The target is the cyanophage baseplate Pam3 plug gp18 domain-containing protein from Alcaligenaceae.

Target sequence: MIEITLKAGSANAHQRFTQRLGDNLLEFRVNYLAYQEVPLWVLDIYRDGAPVALGLGLNSGAVMTEGYNLPDDIGRLIFVGAEATLDNLGKDNHLVWLPA

Starting nanobody, numbered sequentially along the chain: QVQLQESGGGLVQPGGSLRLSCAASGLTSSAPVMGWFRQAPGKEREFVAMIFLQVDVTDYADSVKGRFTISRDNGKNTVYLQMDSLKPEDTAVYYCAAWRPMGDDYSDAETVDSWGQGTQVTVSS

Folding the sequences together gives this model.
């Protein structure tokens, strides 16, 4: 299993990076939505510019890939630790990939 | 300060069962996993089992699969190791551990952040 590095703070409120999960090379876009009724961090996943999964909330105790039709060899993404805030993302919580 | 307290060790005959418990206090969200390692005399600590504290995701060493079951109290920092069909080769000091997954080698004892004091399990006729 692998922890995917996330960066906290307003300077990183809109971050994107490439992440390999098994044989899949994916683009992760992580955004803090400050103007929602309940502010939250959201993950969008792209492959070759096409959306794979959009609007995944980074909520503590979530199996984030549950209910999405991802390739079976991707495995699962889970988010664990403290509830995510602007300043604690990736510090007190962990985005973890589990191979199939 | 993190404290891990094991209980449930003892002497048992081959084929018997034991249940280990580990209660954690002072854990931070930086240690999302609890589990067990064991150390037999003259050997290095080896991974036994792990569970995530917030989701039902577990893993086991191949040598204990099908005989050992790790579980947790829902929403609590207590884990259990049910050990069935015990063999003399399971004789070891069992250490409760809490840690953060690091790379592909989360079963490496060097990645462990916190250790309990250990509980002796002896399987002998």
């Amino acid at each position: 299993m692998i922890e995917i590095t996330l960066k906290a703070g307003s300077a990183n409120a809109h971050q994107r990076f490439t992440q390999r999960l098994g044989d899949n090379l994916l683009e992760f876009r992580v955004n803090y939505l400050a103007y929602q009724e309940v502010p939250l961090w959201v993950l969008d996943i792209y492959r070759d510019g096409a959306p794979v999964a959009l609007g995944l909330g980074l909520n503590s105790g979530a199996v984030m890939t549950e209910g999405y039709n991802l390739p079976d060899d991707i495995g699962r993404l889970i988010f664990v630790g403290a509830e995510a805030t602007l300043d604690n993302l990736g510090k007190d919580n962990h985005l973890v990939w589990l191979p199939a | 300060q993190v404290q891990l307290q094991e209980s449930g060790g003892g002497l048992v005959q081959p084929g018997g069962s034991l249940r280990l418990s580990c209660a954690a206090s002072g854990l931070t969200s930086s240690a999302p996993v609890m589990g067990w390692f064991r150390q037999a005399p003259g050997k290095e600590r080896e991974f036994v089992a792990m569970i995530f504290l917030q989701v039902d995701v577990t893993d086991y060493a191949d040598s204990v699969k099908g005989r050992f079951t790790i579980s947790r109290d829902n929403g609590k920092n207590t884990v259990y190791l049910q050990m069935d069909s015990l063999k003399p080769e399971d004789t070891a000091v069992y250490y409760c551990a809490a840690w953060r997954p690091m790379g592909d080698d989360y079963s490496d004892a060097e990645t462990v952040d916190s250790w309990g004091q250990g509980t002796q399990v002896t399987v002998s006729s």

All structures here were computed rather than measured, and each shift in binding reflects how a predictive model judged that mutant's interface.

The first mutant, M102G in CDR3, was predicted to bind more tightly than the starting nanobody. The methionine had made no stable contact, and the glycine only grazed target E3, so the larger differences lay elsewhere. Binder R100 gave up its salt bridge to target E3 and its contacts with H94, while binder S30 and A31 settled against target G81 and V80, and the backbone of binder T58 hydrogen-bonded to target R76. Removing an idle side chain may have let the loops seat differently. This mutant became the baseline.

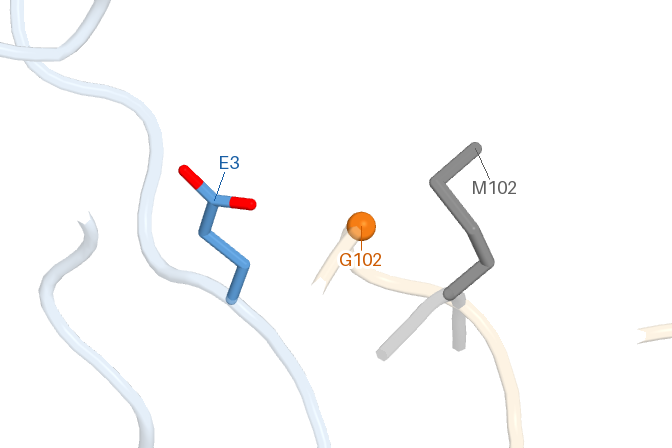
M102G beside target E3, with the old side chain in gray, the new one in orange and target residues in blue. Dashes in these pictures mark polar contacts in a single prediction; the text follows the consensus of the predictions, so the two can differ.

Combining V57A in CDR2 with R100Y, G103S and D104Q in CDR3 left predicted binding essentially unchanged. The smaller residue at 57 traded target L98 for I78, and position 100 stayed out of steady contact. The CDR3 backbone at 102 and 103 made hydrogen bonds to target E3, and Q104 brushed the target's N-terminal segment, but binder S30 lost target G81. Gains and losses may have cancelled, and the changes were not kept.

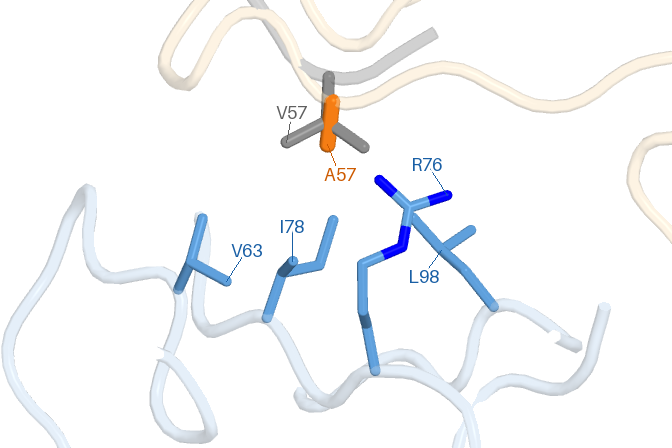
V57A among target V63, R76, I78 and L98.

G102Y made a poorer predicted binder. The tyrosine did no more than the glycine, merely skimming target E3, while binder S30, V55 and P101 came away from target G81, V80 and H94, respectively. Taken with the original methionine, this suggested that bulk at 102 interfered with the seating of all three loops.

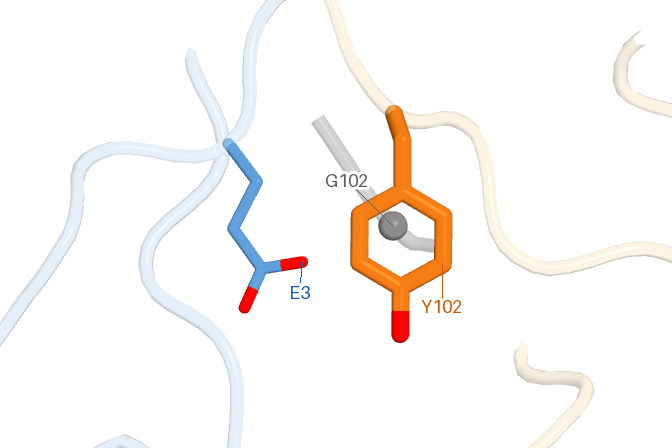
G102Y next to target E3.

In CDR1, S30T was predicted to be neutral. Threonine rested against target G81 just as serine had, and its extra methyl group found no new partner. The baseline kept its serine.

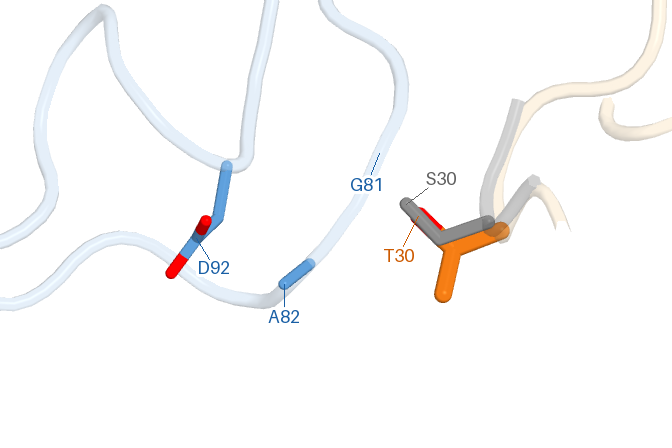
S30T near target G81, A82 and D92.

Predicted binding fell sharply when S30N, F52L, Q54I and G102S were introduced together. The mutant could not be placed reliably on the target, so only the old contacts offered clues. In CDR2, F52 had lain against target I78 and V96, and Q54 had hydrogen-bonded to target S60 and the backbone of G81. Leucine offers less surface than phenylalanine, and isoleucine has no polar side-chain atoms, but no single change could be blamed.

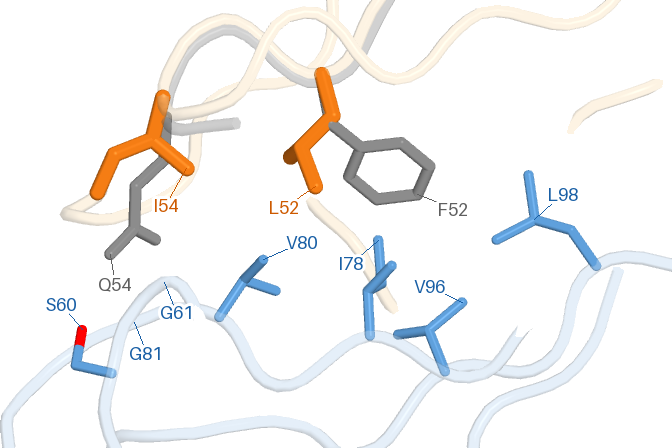
Q54I and F52L laid onto the earlier design's pose, with target S60, G61, I78, V80, G81, V96 and L98.

The CDR3 pair D104G and Y106G improved predicted binding. D104 had been at the fringe of target M1 and Y106 had leaned on it, whereas both glycines touched it only lightly. Binder M50 and V57 also lost target M1 and L98. In exchange, binder D59 formed a salt bridge with target R76, and the backbone of binder G102 hydrogen-bonded to target E3. A less encumbered loop may have allowed these polar contacts, though the two changes were not separated. Both were carried into the new baseline.

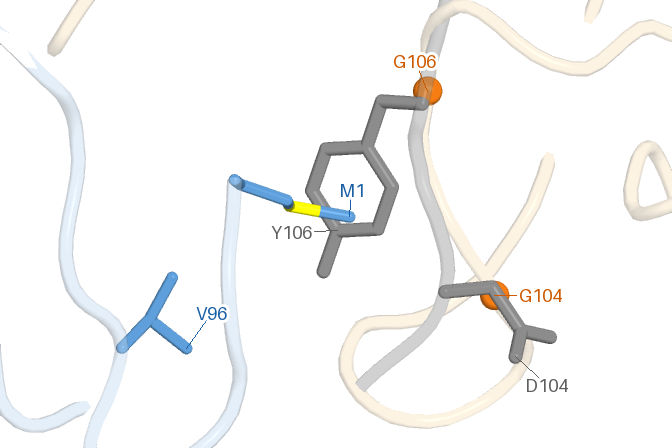
Y106G and D104G with target M1 and V96.

D56G made no appreciable difference to predicted binding. Neither residue at this CDR2 position engaged the target steadily, and although binder M50 regained target M1, the baseline stayed as it was.

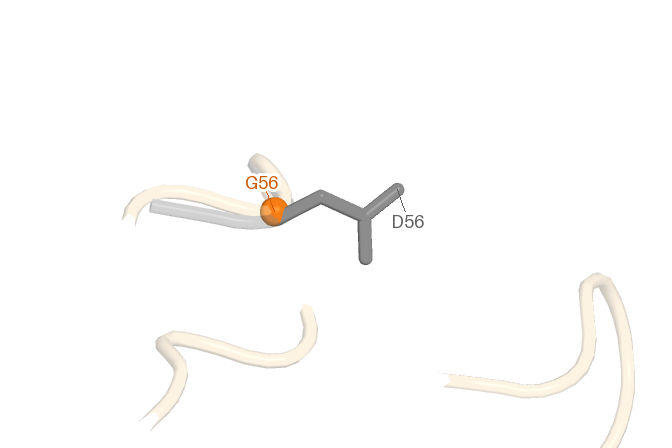
D56G, with no target residue close enough to be drawn.

With V55S and G106V, the nanobody was predicted to bind much more weakly. V55 had covered target G61, V63 and V80, a nonpolar patch of which serine reached only G61. Binder Q54 lost its hydrogen bond to target S60, and binder S30 and A31 lost their contacts too. V106 did gain a main-chain hydrogen bond with target M1 and contact with M1 and I2, and a few other residues moved closer, but that was not enough. Uncovering the patch at 55 was a plausible cause, although it was not tested alone.

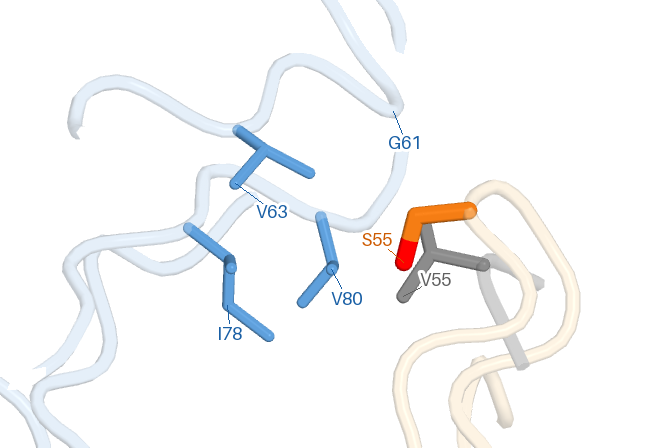
V55S facing target G61, V63, I78 and V80.

Q54E was predicted to be deleterious. Glutamate kept the hydrogen bonds to target S60 and the G81 backbone, still lay against V80, and even added a bond to the G61 backbone, so the contacts did not explain the result. One possibility is that a charge is costly to bury here, with no positive partner among those residues, whereas a neutral amide can both donate and accept hydrogen bonds.

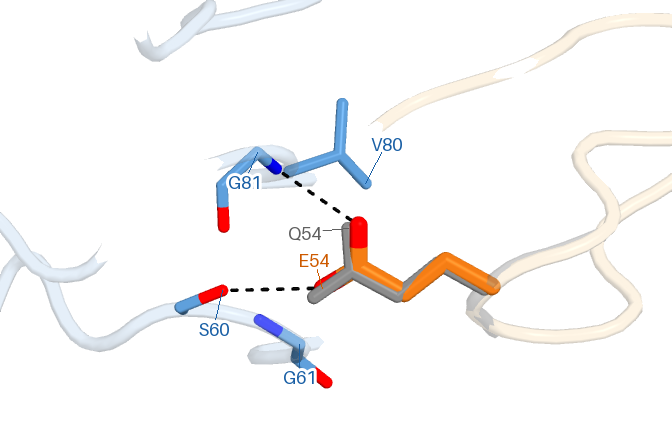
Q54E with target S60, G61, V80 and G81.

A mutant carrying S30G, Q54E, P101A and G106S was a much poorer predicted binder. E54 again preserved the glutamine's contacts, but G30 no longer held target G81. P101 had spanned target H94 and V96, and alanine let go of V96 while keeping H94 and adding a backbone hydrogen bond to it. S106 came to rest against target M1. Since Q54E alone had cost less, the other changes probably added to the penalty.

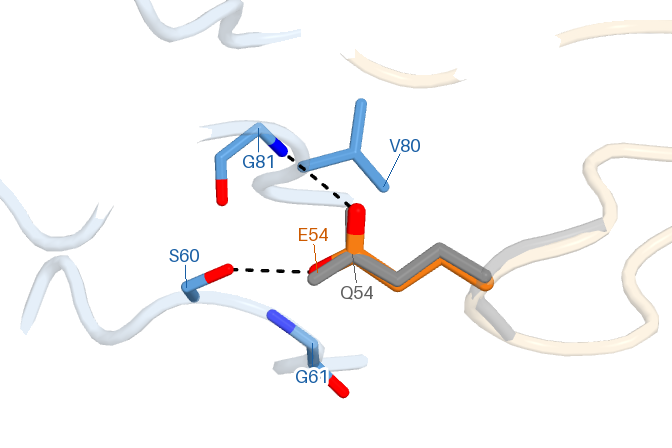
Q54E in the combined mutant, surrounded by target S60, G61, V80 and G81.

V57D with G102P reduced predicted binding. V57 had sat against target V63 and I78, while the aspartate left V63, met I78 and L98, and formed a salt bridge with R76. P102 still hydrogen-bonded to target E3, main chain to main chain. However, the nanobody shifted on the target, and binder S30, A31 and F52 lost target G81, V80 and M1, with other contacts forming instead. Either a charge beside the hydrophobic surface or a stiffer CDR3 could have outweighed the new salt bridge.

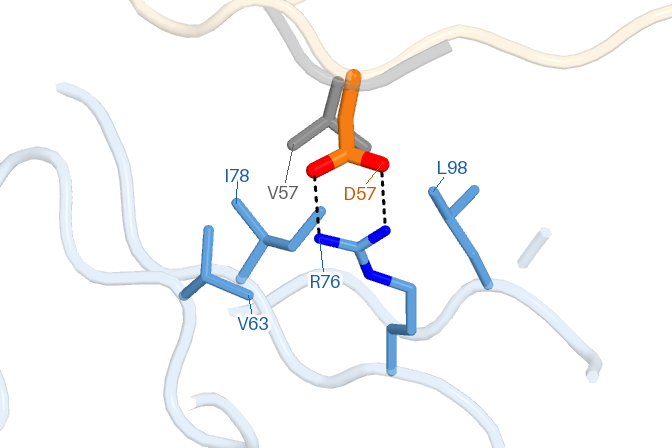
V57D among target V63, R76, I78 and L98.

The combination of F52L, P101G, G102S and D105N was also predicted to bind more weakly. In the baseline, F52 reached across target M1, I78, V96 and L98, but leucine retained only I78 and V96. G101 merely brushed target E3 and H94, where proline had fitted against H94 and V96. S102 kept the backbone bond to E3, and N105 remained peripheral. Despite some new contacts, binder S30 and A31 disengaged and the D59 salt bridge broke. Thinner hydrophobic coverage at 52 and 101 seemed a likely contributor.

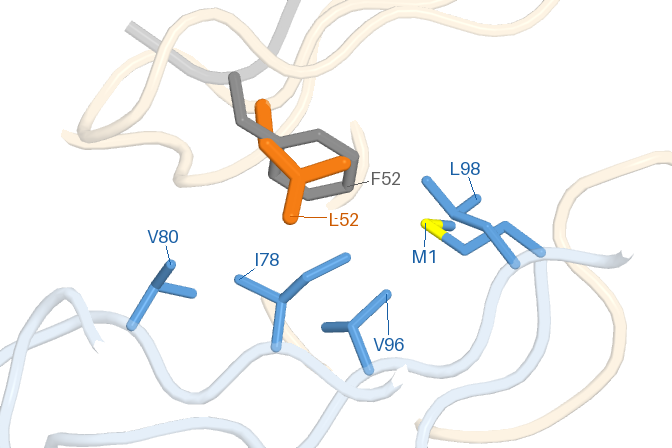
F52L against target M1, I78, V80, V96 and L98.

On its own, F52S caused a large drop in predicted binding, and the model found no dependable placement for the nanobody. A small hydroxyl side chain could hardly replace a ring spanning target M1, I78, V96 and L98. This pointed to F52 as a hydrophobic anchor.

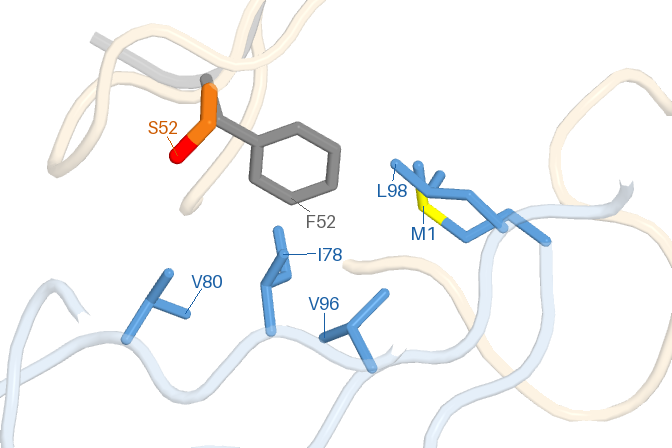
F52S with target M1, I78, V80, V96 and L98.

F52R was likewise predicted to be strongly deleterious, again leaving the binding mode uncertain. Arginine is large, but it would bring a charged group onto the same nonpolar surface. With the serine and leucine mutants, it suggested that position 52 needed both breadth and hydrophobicity.

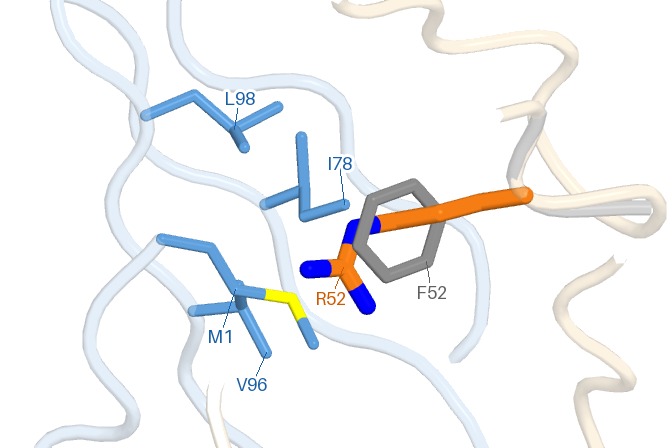
F52R laid onto the earlier design's pose, near target M1, I78, V96 and L98.

Together, A31T, Q54L, P101L and G102R greatly reduced predicted binding. No trustworthy complex emerged, so any explanation had to come from the baseline. There, A31 fitted against target V80, P101 against H94 and V96, and the G102 backbone bonded to E3. The mutant enlarged each of these compact residues and also removed the Q54 amide that bonded to target S60 and G81. Crowding, lost hydrogen bonds or both could have been responsible.

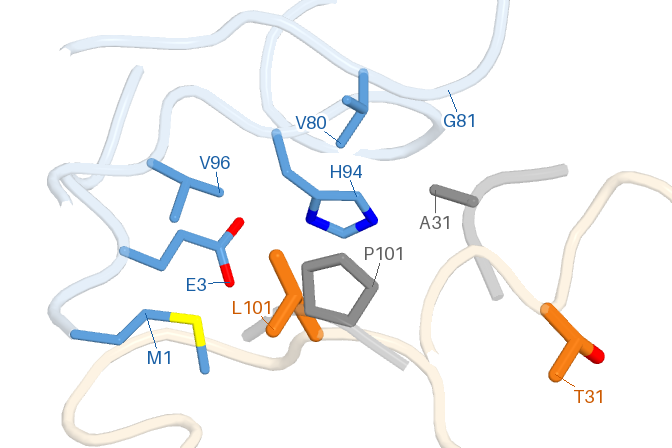
P101L and A31T with target M1, E3, V80, G81, H94 and V96.

V55H alone gave a far poorer predicted binder. Histidine still touched target G61 and V80 but missed V63. Nearby, binder F52 lost target V96, Q54 lost V80 and S30 lost G81, with only a contact between binder P101 and target V80 in return. The larger, polar ring probably fitted badly where valine had nestled, disturbing its neighbours.

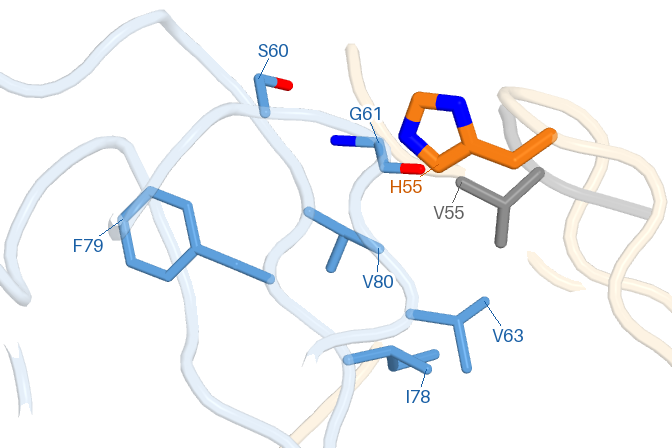
V55H beside target S60, G61, V63, I78 and V80.

The mutant with V33I, V55T, S107Y and A109P was predicted to bind more tightly. I33 in CDR1 and Y107 in CDR3 both reached target M1, which their predecessors had not steadily done, while position 109 stayed clear of the target. T55 lost target V80 but, unlike serine or histidine, kept V63 as well as G61, perhaps because it shares valine's branched shape. Binder M50 joined the group around M1, and binder P32 and F52 picked up V80, although the S30 and A31 contacts and the D59 salt bridge were lost. Better enclosure of the methionine was a reasonable explanation, but no change was isolated. The whole set entered the baseline.

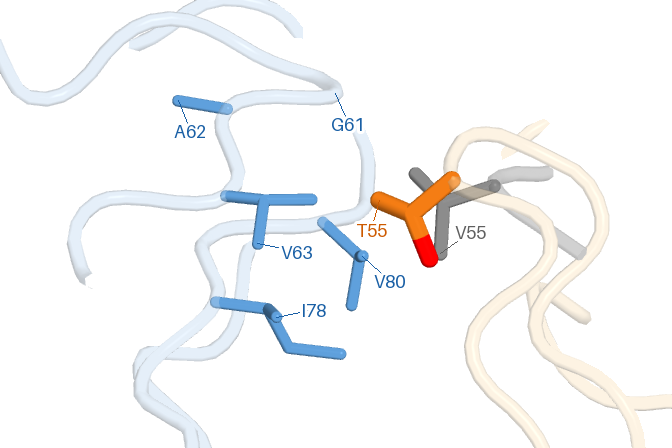
V55T with target G61, A62, V63, I78 and V80.

S29D, I33V, F52S and Y107P together made predicted binding far weaker, with no well-defined arrangement on the target. S29 had rested against target G81, I33 and Y107 against M1, and F52 across M1, I78, V80, V96 and L98. F52S had been severely damaging by itself in the earlier baseline and might have sufficed here, so little could be learned about the other changes.

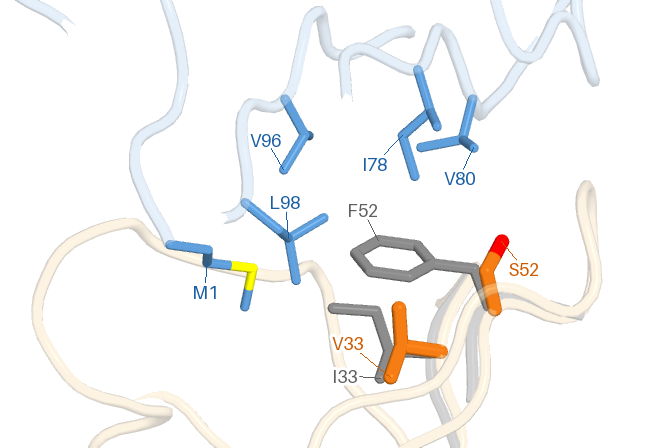
F52S and I33V laid onto the earlier design's pose, with target M1, I78, V80, V96 and L98.

P32Y in CDR1 was predicted to be beneficial. The proline had touched target V80, yet the tyrosine made no lasting contact at all. Instead, binder S30 hydrogen-bonded to the target G81 backbone, A31 returned to V80 and Q54 gained G61, while binder V57 and P101 lost contact with target R76 and E3. The benefit therefore looked indirect, possibly because removing proline's backbone constraint let CDR1 settle better. The change was kept.

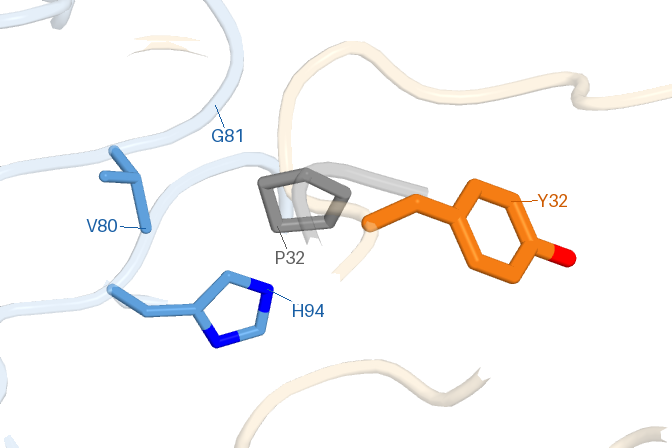
P32Y near target V80, G81 and H94.

That mutant was the best of the run, carrying P32Y, V33I, V55T, M102G, D104G, Y106G, S107Y and A109P. It was predicted to bind far more tightly than the starting nanobody, through a confidently modelled interface.

Final sequence: QVQLQESGGGLVQPGGSLRLSCAASGLTSSAYIMGWFRQAPGKEREFVAMIFLQTDVTDYADSVKGRFTISRDNGKNTVYLQMDSLKPEDTAVYYCAAWRPGGGDGYDPETVDSWGQGTQVTVSS

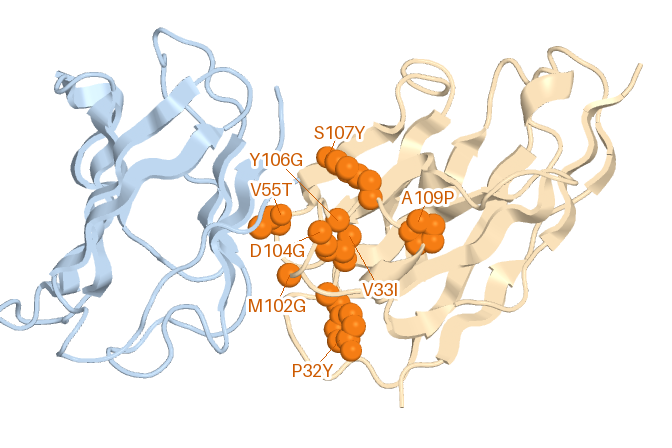
The final complex, with the target in pale blue, the nanobody in pale orange and side chains that differ from the start as orange spheres.

The predictions favored a binder that covered the target's hydrophobic strand residues I78, V80, V96 and L98, together with M1. The broad, nonpolar ring of binder F52 served as the anchor. Around it, binder I33, M50 and Y107 enclosed target M1, P101 fitted against H94 and V96, A31 met V80, and V57 covered V63 and I78. Position 55 did best with a compact branched residue, valine or threonine, over target G61 and V63.

Polar contacts completed the final model. A neutral glutamine at binder 54 bonded to target S60 and the G81 backbone, which binder S30 also reached. Binder D59 and the T58 backbone engaged target R76, while the CDR3 main chain held target E3 through G102 and M1 through D105.

The predictions disfavored a small or charged residue at 52, histidine and probably serine at 55, glutamate at 54, and bulk at 102, where glycine was preferred. An extra hydrogen bond or salt bridge did not guarantee better predicted binding, and some of the favored changes barely met the target themselves, apparently helping the neighbouring residues to fit.